The starting design is a 94-residue minibinder against the addiction module toxin RelE from Candidatus Synechococcus spongiarum.

Target sequence: MATGRRLEHSGEFERALQSFAKKDRRLREQVGKVLELRLQQGPGNDPKLQRVEGCPVFKTRIPAQGRGKRGGARVIYYCDHERLLPLFIYIKSKKENTNREDIGQIRNALQAAGLWPE

Starting design: MRRPITYDEVLRRIEALERRARRAGDRGLLRFARALKRYLQELNQSVTMQDPEGRRRIKRRFARRFAAGGGPEAQALVRLIDRYVDKAVARMAR

In silico complex, binder last:
């Protein structure tokens, strides 16, 4: 453990990742590599998500694997000094940015983890 | 024992240099510090995207800017950025 930060899991994120990975076998590996880097090095210059009440929630790109047309994936994750919790995943070619429904799902995941401010 | 250097720790040191340069009215050092931030940001993105050619291109683009100037602290930060990136690249290659 390079920083003492734990990688935590969300059932919703894991189910979504499994669904996308059926169509892209390397996606799970690429998500794992990027999240491991963020776990060890922190969020870096990943953009911080708005409308989450100041929670440290960030977005990272996941590289496209041999397919420029896919546009790659994006992972939304919570990250503080103690944990990194992946929250949401989407494919850029199907969605430009997170919408109101996605923000609601992110809020629900944070609430379920006890991370949403009261 | 040494802990891994993080992006935020490197950025903090660059921002400290930037603040000192601003207070001193040292426009050249201020521009150097801002270039260090862009260098760190662009290189880190190239690591995430597993783009070694992009990383080489970024290093070439900034090389003239960092060839001289800034003083010992600023030059040490160039090397620190390179070390952070090398370690991040090695980790991604695992």
């Amino acid at each position: 453990m390079a920083t003492g930060r734990r990688l935590e899991h969300s059932g919703e994120f894991e189910r979504a990742l499994q669904s996308f990975a059926k169509k892209d076998r390397r996606l799970r590996e690429q998500v794992g590599k990027v999240l491991e880097l963020r776990l060890q090095q922190g969020p870096g210059n990943d953009p911080k998500l708005q409308r989450v009440e100041g929670c440290p929630v960030f977005k990272t790109r996941i590289p496209a694997q041999g397919r420029g047309k896919r546009g790659g994936a994006r992972v939304i994750y919570y990250c503080d000094h103690e944990r990194l919790l992946p929250l949401f995943i989407y494919i850029k070619s199907k969605k430009e940015n997170t919408n109101r429904e996605d923000i609601g799902q992110i809020r629900n995941a944070l609430q379920a983890a006890g991370l949403w401010p009261e | 024992m040494r802990r891994p250097i993080t992006y935020d720790e490197v950025l903090r040191r660059i921002e400290a240099l930037e603040r000192r340069a601003r207070r001193a009215g040292d426009r050249g050092l201020l521009r150097f510090a801002r270039a260090l931030k862009r260098y760190l940001q662009e290189l880190n993105q190239s690591v995430t995207m597993q783009d070694p050619e992009g990383r080489r291109r970024i290093k070439r683009r900034f090389a003239r800017r960092f060839a001289a100037g800034g003083g010992p602290e600023a030059q040490a930060l160039v090397r620190l950025i390179d070390r952070y990136v090398d370690k991040a690249v090695a980790r991604m290659a695992r």

Binder helix 2 places Q41 and N44 against target N45, T48 against V34 and R38, and M49 against R61 and P63, while the following loop's Q50 hydrogen-bonds to target Q30. On helix 4, Y84 meets the target's own Q41, R91 meets E36 and Q40, and M92 covers K33 and L37. Near the binder's N-terminus, T6 rests on target Q41 and Y7 on G44 and N45. All structures and binding outcomes here are computational estimates, and none has been measured.

The first candidate changes I to V at position 5, Y to M at position 84 and R to N at position 91, and its predicted interaction with the target is strengthened. Binder N91 gives up the salt bridge to target E36 and the packing on Q40. M84 lies against target Q41 as the tyrosine did, and V5 now grazes it. Elsewhere, binder Y7 gains a backbone hydrogen bond to target Q41, and V47 settles on target L37. No single mutation can take the credit, and all three carry forward as the current lead.

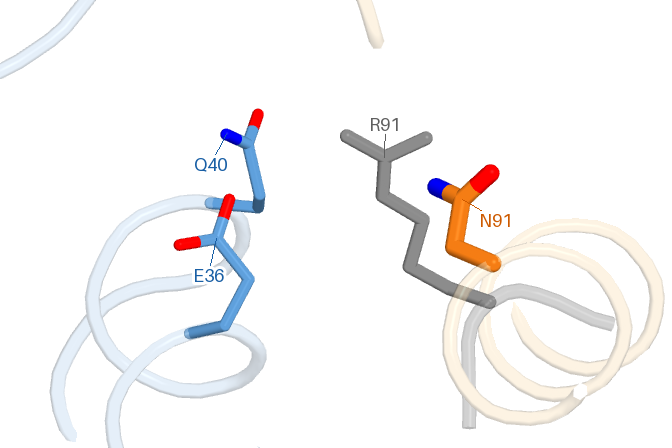
R to N at position 91 beside target E36 and Q40, with the old side chain gray, the new one orange and target residues blue. Here and below, any dashes link polar atoms that lie close in one sampled model; the text follows the consensus of the predictions, so the two can differ.

With V to A at position 5 and Q to V at position 50, predicted binding falls far short of the current lead. No reliable pose emerges. Valine cannot make the side-chain hydrogen bond that binder Q50 offers target Q30, a plausible cost, although the smaller residue at position 5 may contribute.

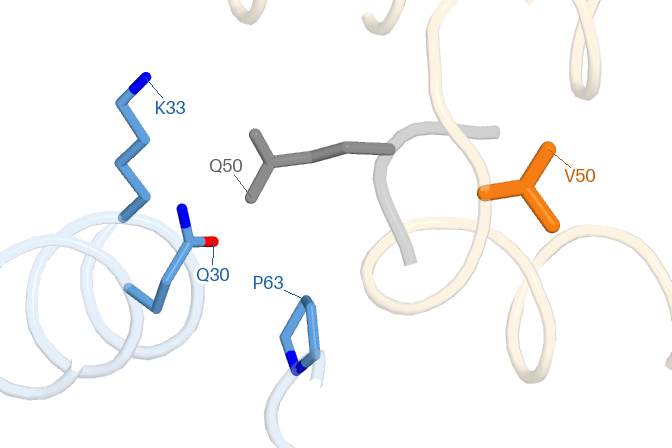
Q to V at position 50, overlaid on the earlier pose, with target Q30, K33 and P63.

Given Y to R at position 7, modelled binding drops sharply. The tyrosine on helix 1 lies against target G44, whereas the arginine variant cannot be placed with confidence. Glycine leaves the target's backbone exposed, a surface that probably suits a flat ring better than a flexible, charged chain.

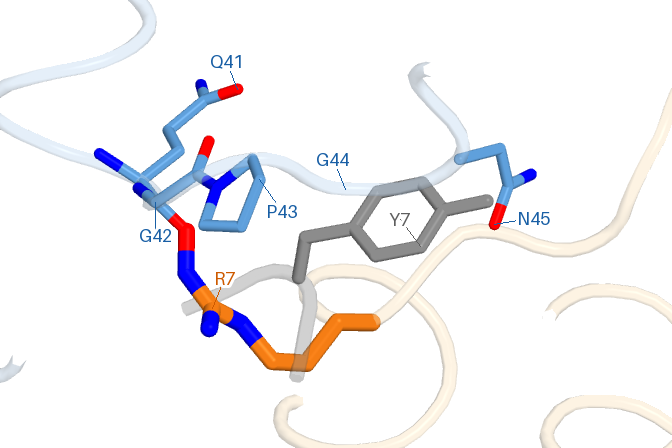
Y to R at position 7, with target Q41 through N45.

The expected effect on affinity of Q to K at position 45, M to L at position 49 and M to V at position 92 is strongly detrimental. Binder Q45 has no stable contact to lose, but M49 covers target R61 and P63, and M92 covers K33 and L37. Branched replacements may lack methionine's reach, though without a dependable pose the cause stays open.

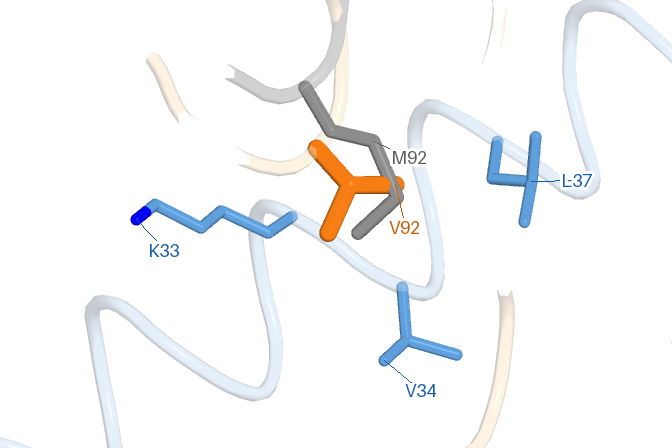
M to V at position 92, with target K33, V34 and L37.

In the candidate with T to L at position 48 and M to A at position 49, the predicted interaction is greatly weakened. Its placement is uncertain, but the chemistry suggests losses on helix 2. Leucine has no hydroxyl to hydrogen-bond with target R38, and alanine removes most of the side chain that lay on target R61 and P63.

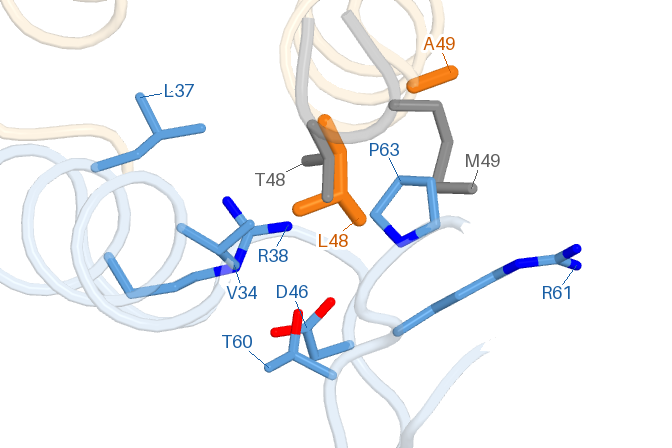
T to L at position 48 and M to A at position 49, with target V34, R38, R61 and P63.

With Q to L at position 45, computed binding roughly parallels the current lead. The glutamine on helix 2 makes no lasting contact, and leucine only brushes target R61, probably burying too little surface to matter. The mutation is not kept.

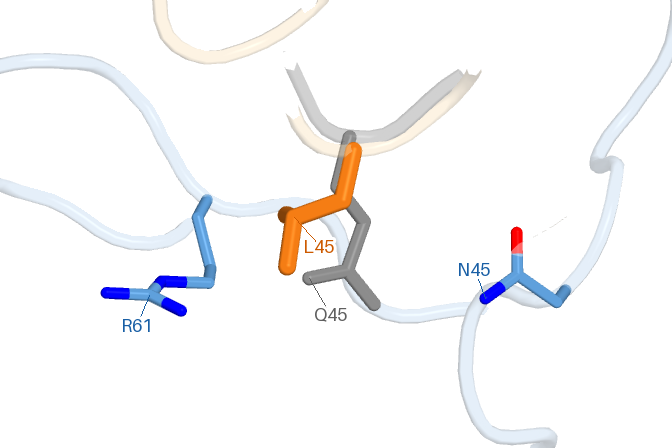
Q to L at position 45, with target N45 and R61.

Given D to H at position 8 and M to L at position 92, predicted binding drops. Binder H8 loses the aspartate's faint contacts with target Q41, P43 and G44, while L92 keeps target K33 but no longer reaches L37. Uncovering that hydrophobic side chain is a likely cost, although the two mutations are not separated.

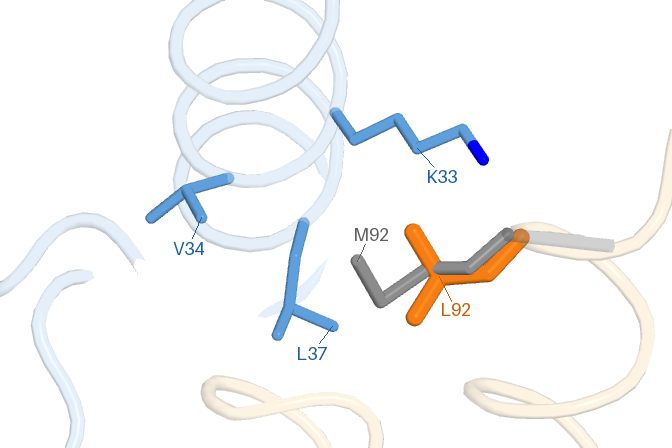
M to L at position 92, with target K33, V34 and L37.

Little effect on affinity is expected from V to A at position 5, M to N at position 49 and Q to D at position 50. The binder nevertheless sits differently. A5 makes a backbone hydrogen bond to target N45, N49 leaves target R61 and P63 to hydrogen-bond with N97, and D50 trades target Q30 for a salt bridge with K92. These polar contacts appear only to offset what is lost, and the current lead stays.

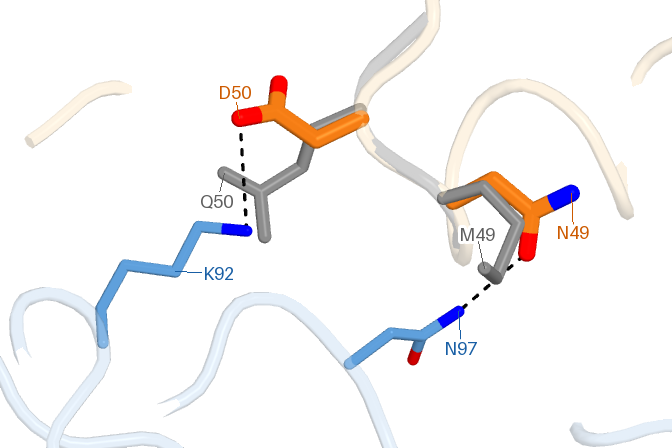
Q to D at position 50 and M to N at position 49, with target K92 and N97 and the old binder overlaid on the new pose.

In the candidate with V to L at position 5, Q to D at position 50 and M to Y at position 84, the modelled interaction is weakened. The pose shifts again, with binder D50 pairing with target K92 and L5 making a backbone hydrogen bond to N45. Binder Y84 leaves target Q41 and merely skims N45 through K48. Both shifted candidates carry D50, so its charge may encourage the move.

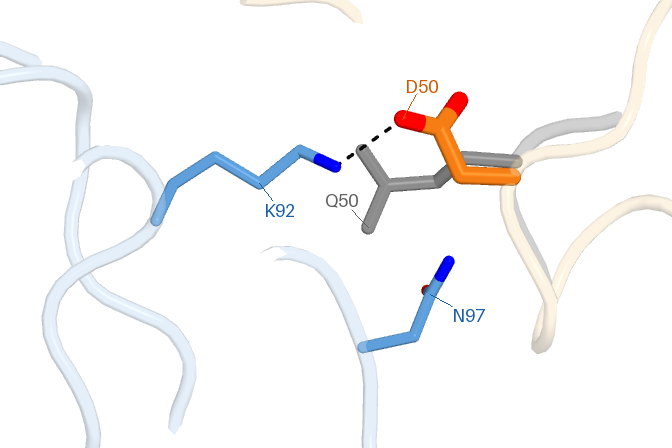
Q to D at position 50, with target K92 and N97 and the old binder overlaid on the new pose.

With Y to I at position 7, predicted binding underperforms the current lead by a wide margin. No trustworthy pose remains once the ring over target G44 is gone. Since isoleucine fares poorly just as arginine does, hydrophobicity alone seems insufficient here, and tyrosine's shape may be what counts.

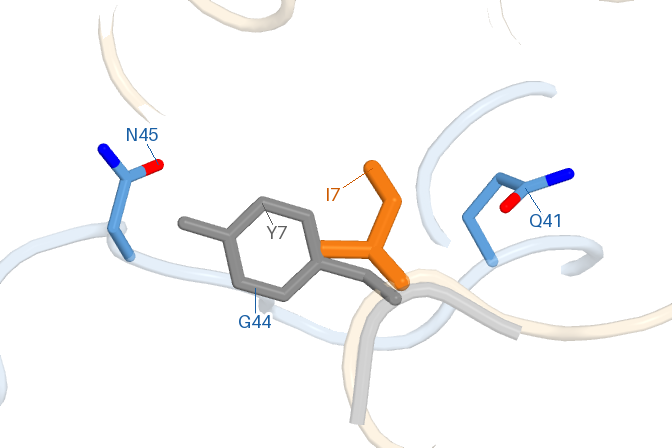
Y to I at position 7, with target Q41, G44 and N45.

Given N to I at position 91, computed binding rises. Where asparagine had no settled contact, isoleucine on helix 4 nestles against target E36, L37 and Q40. Binder M92 also gains target V34, while V47 lets go of L37. The likely benefit is nonpolar cover for L37 and the carbon stems of its polar neighbours. This candidate becomes the current lead.

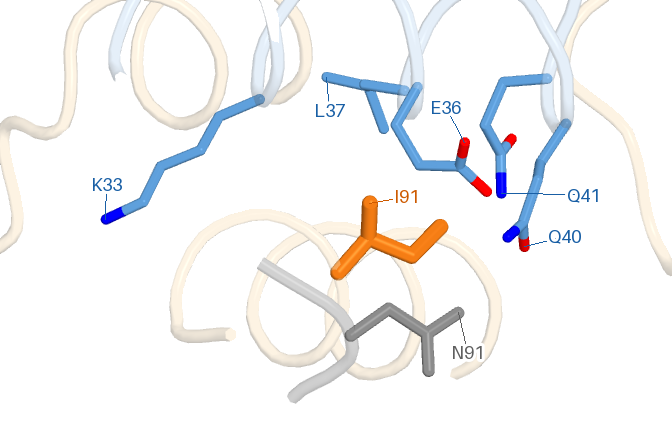
N to I at position 91, with target E36, L37 and Q40.

The expected effect on affinity of M to D at position 49 and M to Y at position 92 is severely detrimental. Binder D49 forms a salt bridge with target R61 but gives up the packing on R61 and P63. Y92 retains target K33 and L37, yet loses V34 and a backbone hydrogen bond to K33. A new charge pair apparently cannot repay the lost fit of the flexible methionines.

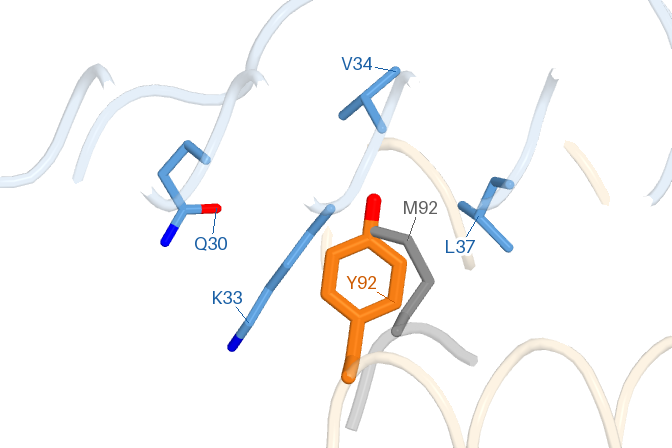
M to Y at position 92, with target Q30, K33, V34 and L37.

In the candidate with T to S at position 6 and Y to S at position 7, the predicted interaction is weakened. S6 rests on target Q41 and S7 hydrogen-bonds to it through the backbone, but the ring's packing on G44 and N45 disappears, as does the bond from binder N44 to target N45. Binder D8 now engages target G42 and G44, and L11 also meets G44, which may explain why the loss is milder than with arginine or isoleucine.

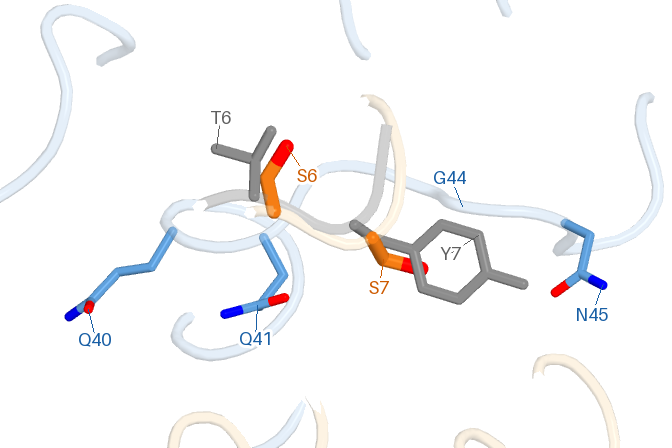
T to S at position 6 and Y to S at position 7, with target Q40, Q41, G44 and N45.

With D to R at position 8, N to A at position 44 and R to G at position 94, modelled binding trails far behind the current lead. The complex has no credible arrangement. Binder D8 and R94 make only glancing contacts, so removing the hydrogen bond from N44 to target N45 is the most direct explanation, though an unproven one.

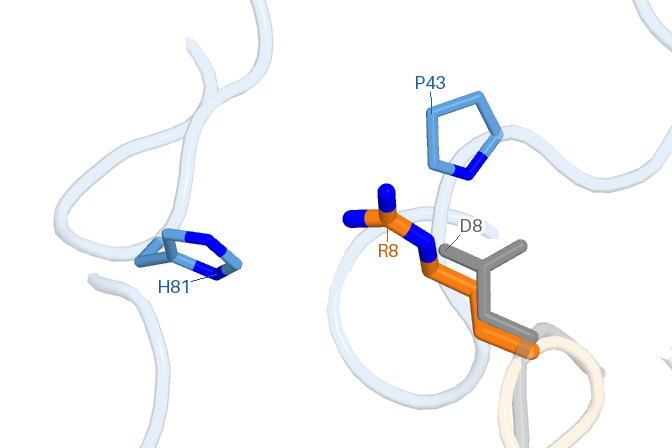
D to R at position 8, overlaid on the earlier pose, with target P43 and H81.

Given M to Y at position 84 and K to L at position 87, predicted binding rises. On helix 4, Y84 lies against target Q41, which M84 had come to touch only lightly, and L87 grazes it where lysine made no regular contact. Binder V5 gains a backbone hydrogen bond to target Q41, M49 reaches target I62, and A88 meets target L37. The pair may seat the binder more snugly, but tyrosine also appears in weaker designs and cannot be credited alone. Both mutations join the current lead.

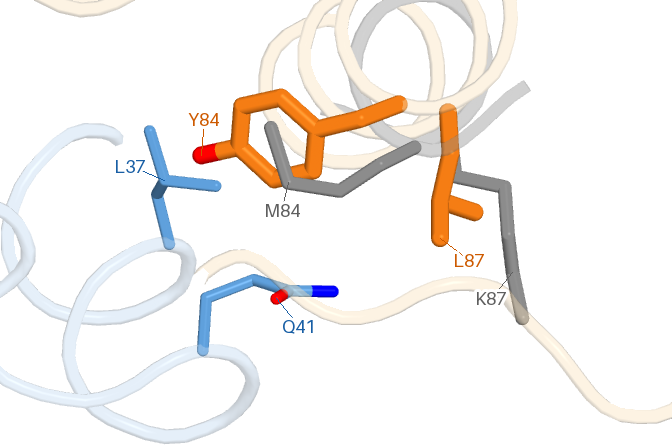
M to Y at position 84 and K to L at position 87, with target L37 and Q41.

The expected effect on affinity of Y to N at position 7 is heavily detrimental. Asparagine keeps the backbone hydrogen bond to target Q41 and the contact with G44, but loses N45. Binder M49 also slips off target I62 and A88 off L37, suggesting that the ring helps position distant parts of the interface.

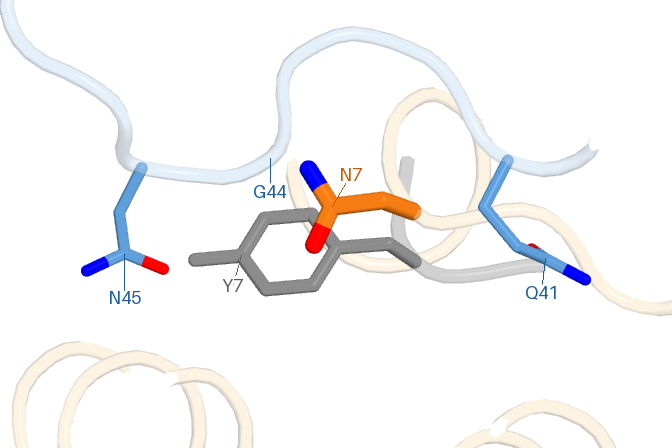
Y to N at position 7, with target Q41, G44 and N45.

In the candidate with Q to Y at position 50, D to Q at position 51 and A to G at position 88, the computed interaction is much weakened. No convincing pose is found. Each mutation disturbs a contact: binder Q50 with target Q30, D51 with K69, and A88 with L37. Glycine may also loosen helix 4, but the contributions cannot be untangled.

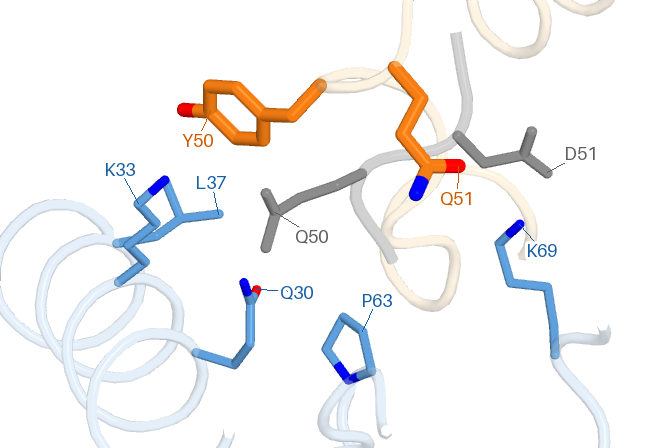
Q to Y at position 50 and D to Q at position 51, overlaid on the earlier pose, with target Q30, P63 and K69.

The best design overall carries I to V at position 5, K to L at position 87 and R to I at position 91, with Y84 restored, and is predicted to bind far better than the start.

Final design: MRRPVTYDEVLRRIEALERRARRAGDRGLLRFARALKRYLQELNQSVTMQDPEGRRRIKRRFARRFAAGGGPEAQALVRLIDRYVDLAVAIMAR

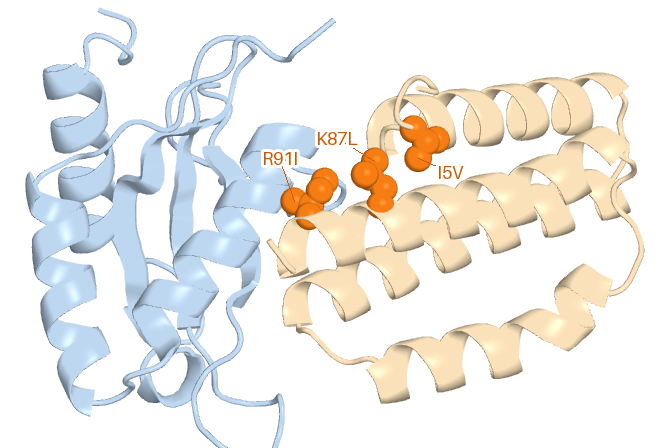
The final complex, with the target pale blue, the binder pale orange and side chains that differ from the start as orange spheres.

The predictions favor nonpolar cover along the target helix from K33 to Q41: isoleucine at binder position 91, the only gain traced to a single mutation, alongside M92, A88 and Y84 paired with L87. They favor tyrosine at position 7 over target G44 and N45, where every replacement tried fares worse. With less certainty, because these positions change only in combinations, they favor methionine at position 49 against target R61, I62 and P63, and the polar side chains of N44, T48 and Q50 for hydrogen bonds to target N45, R38 and Q30 respectively. They argue against removing the Y7 ring, replacing M92 with branched or aromatic residues, and trading established packing for salt bridges, which brings no predicted gain here.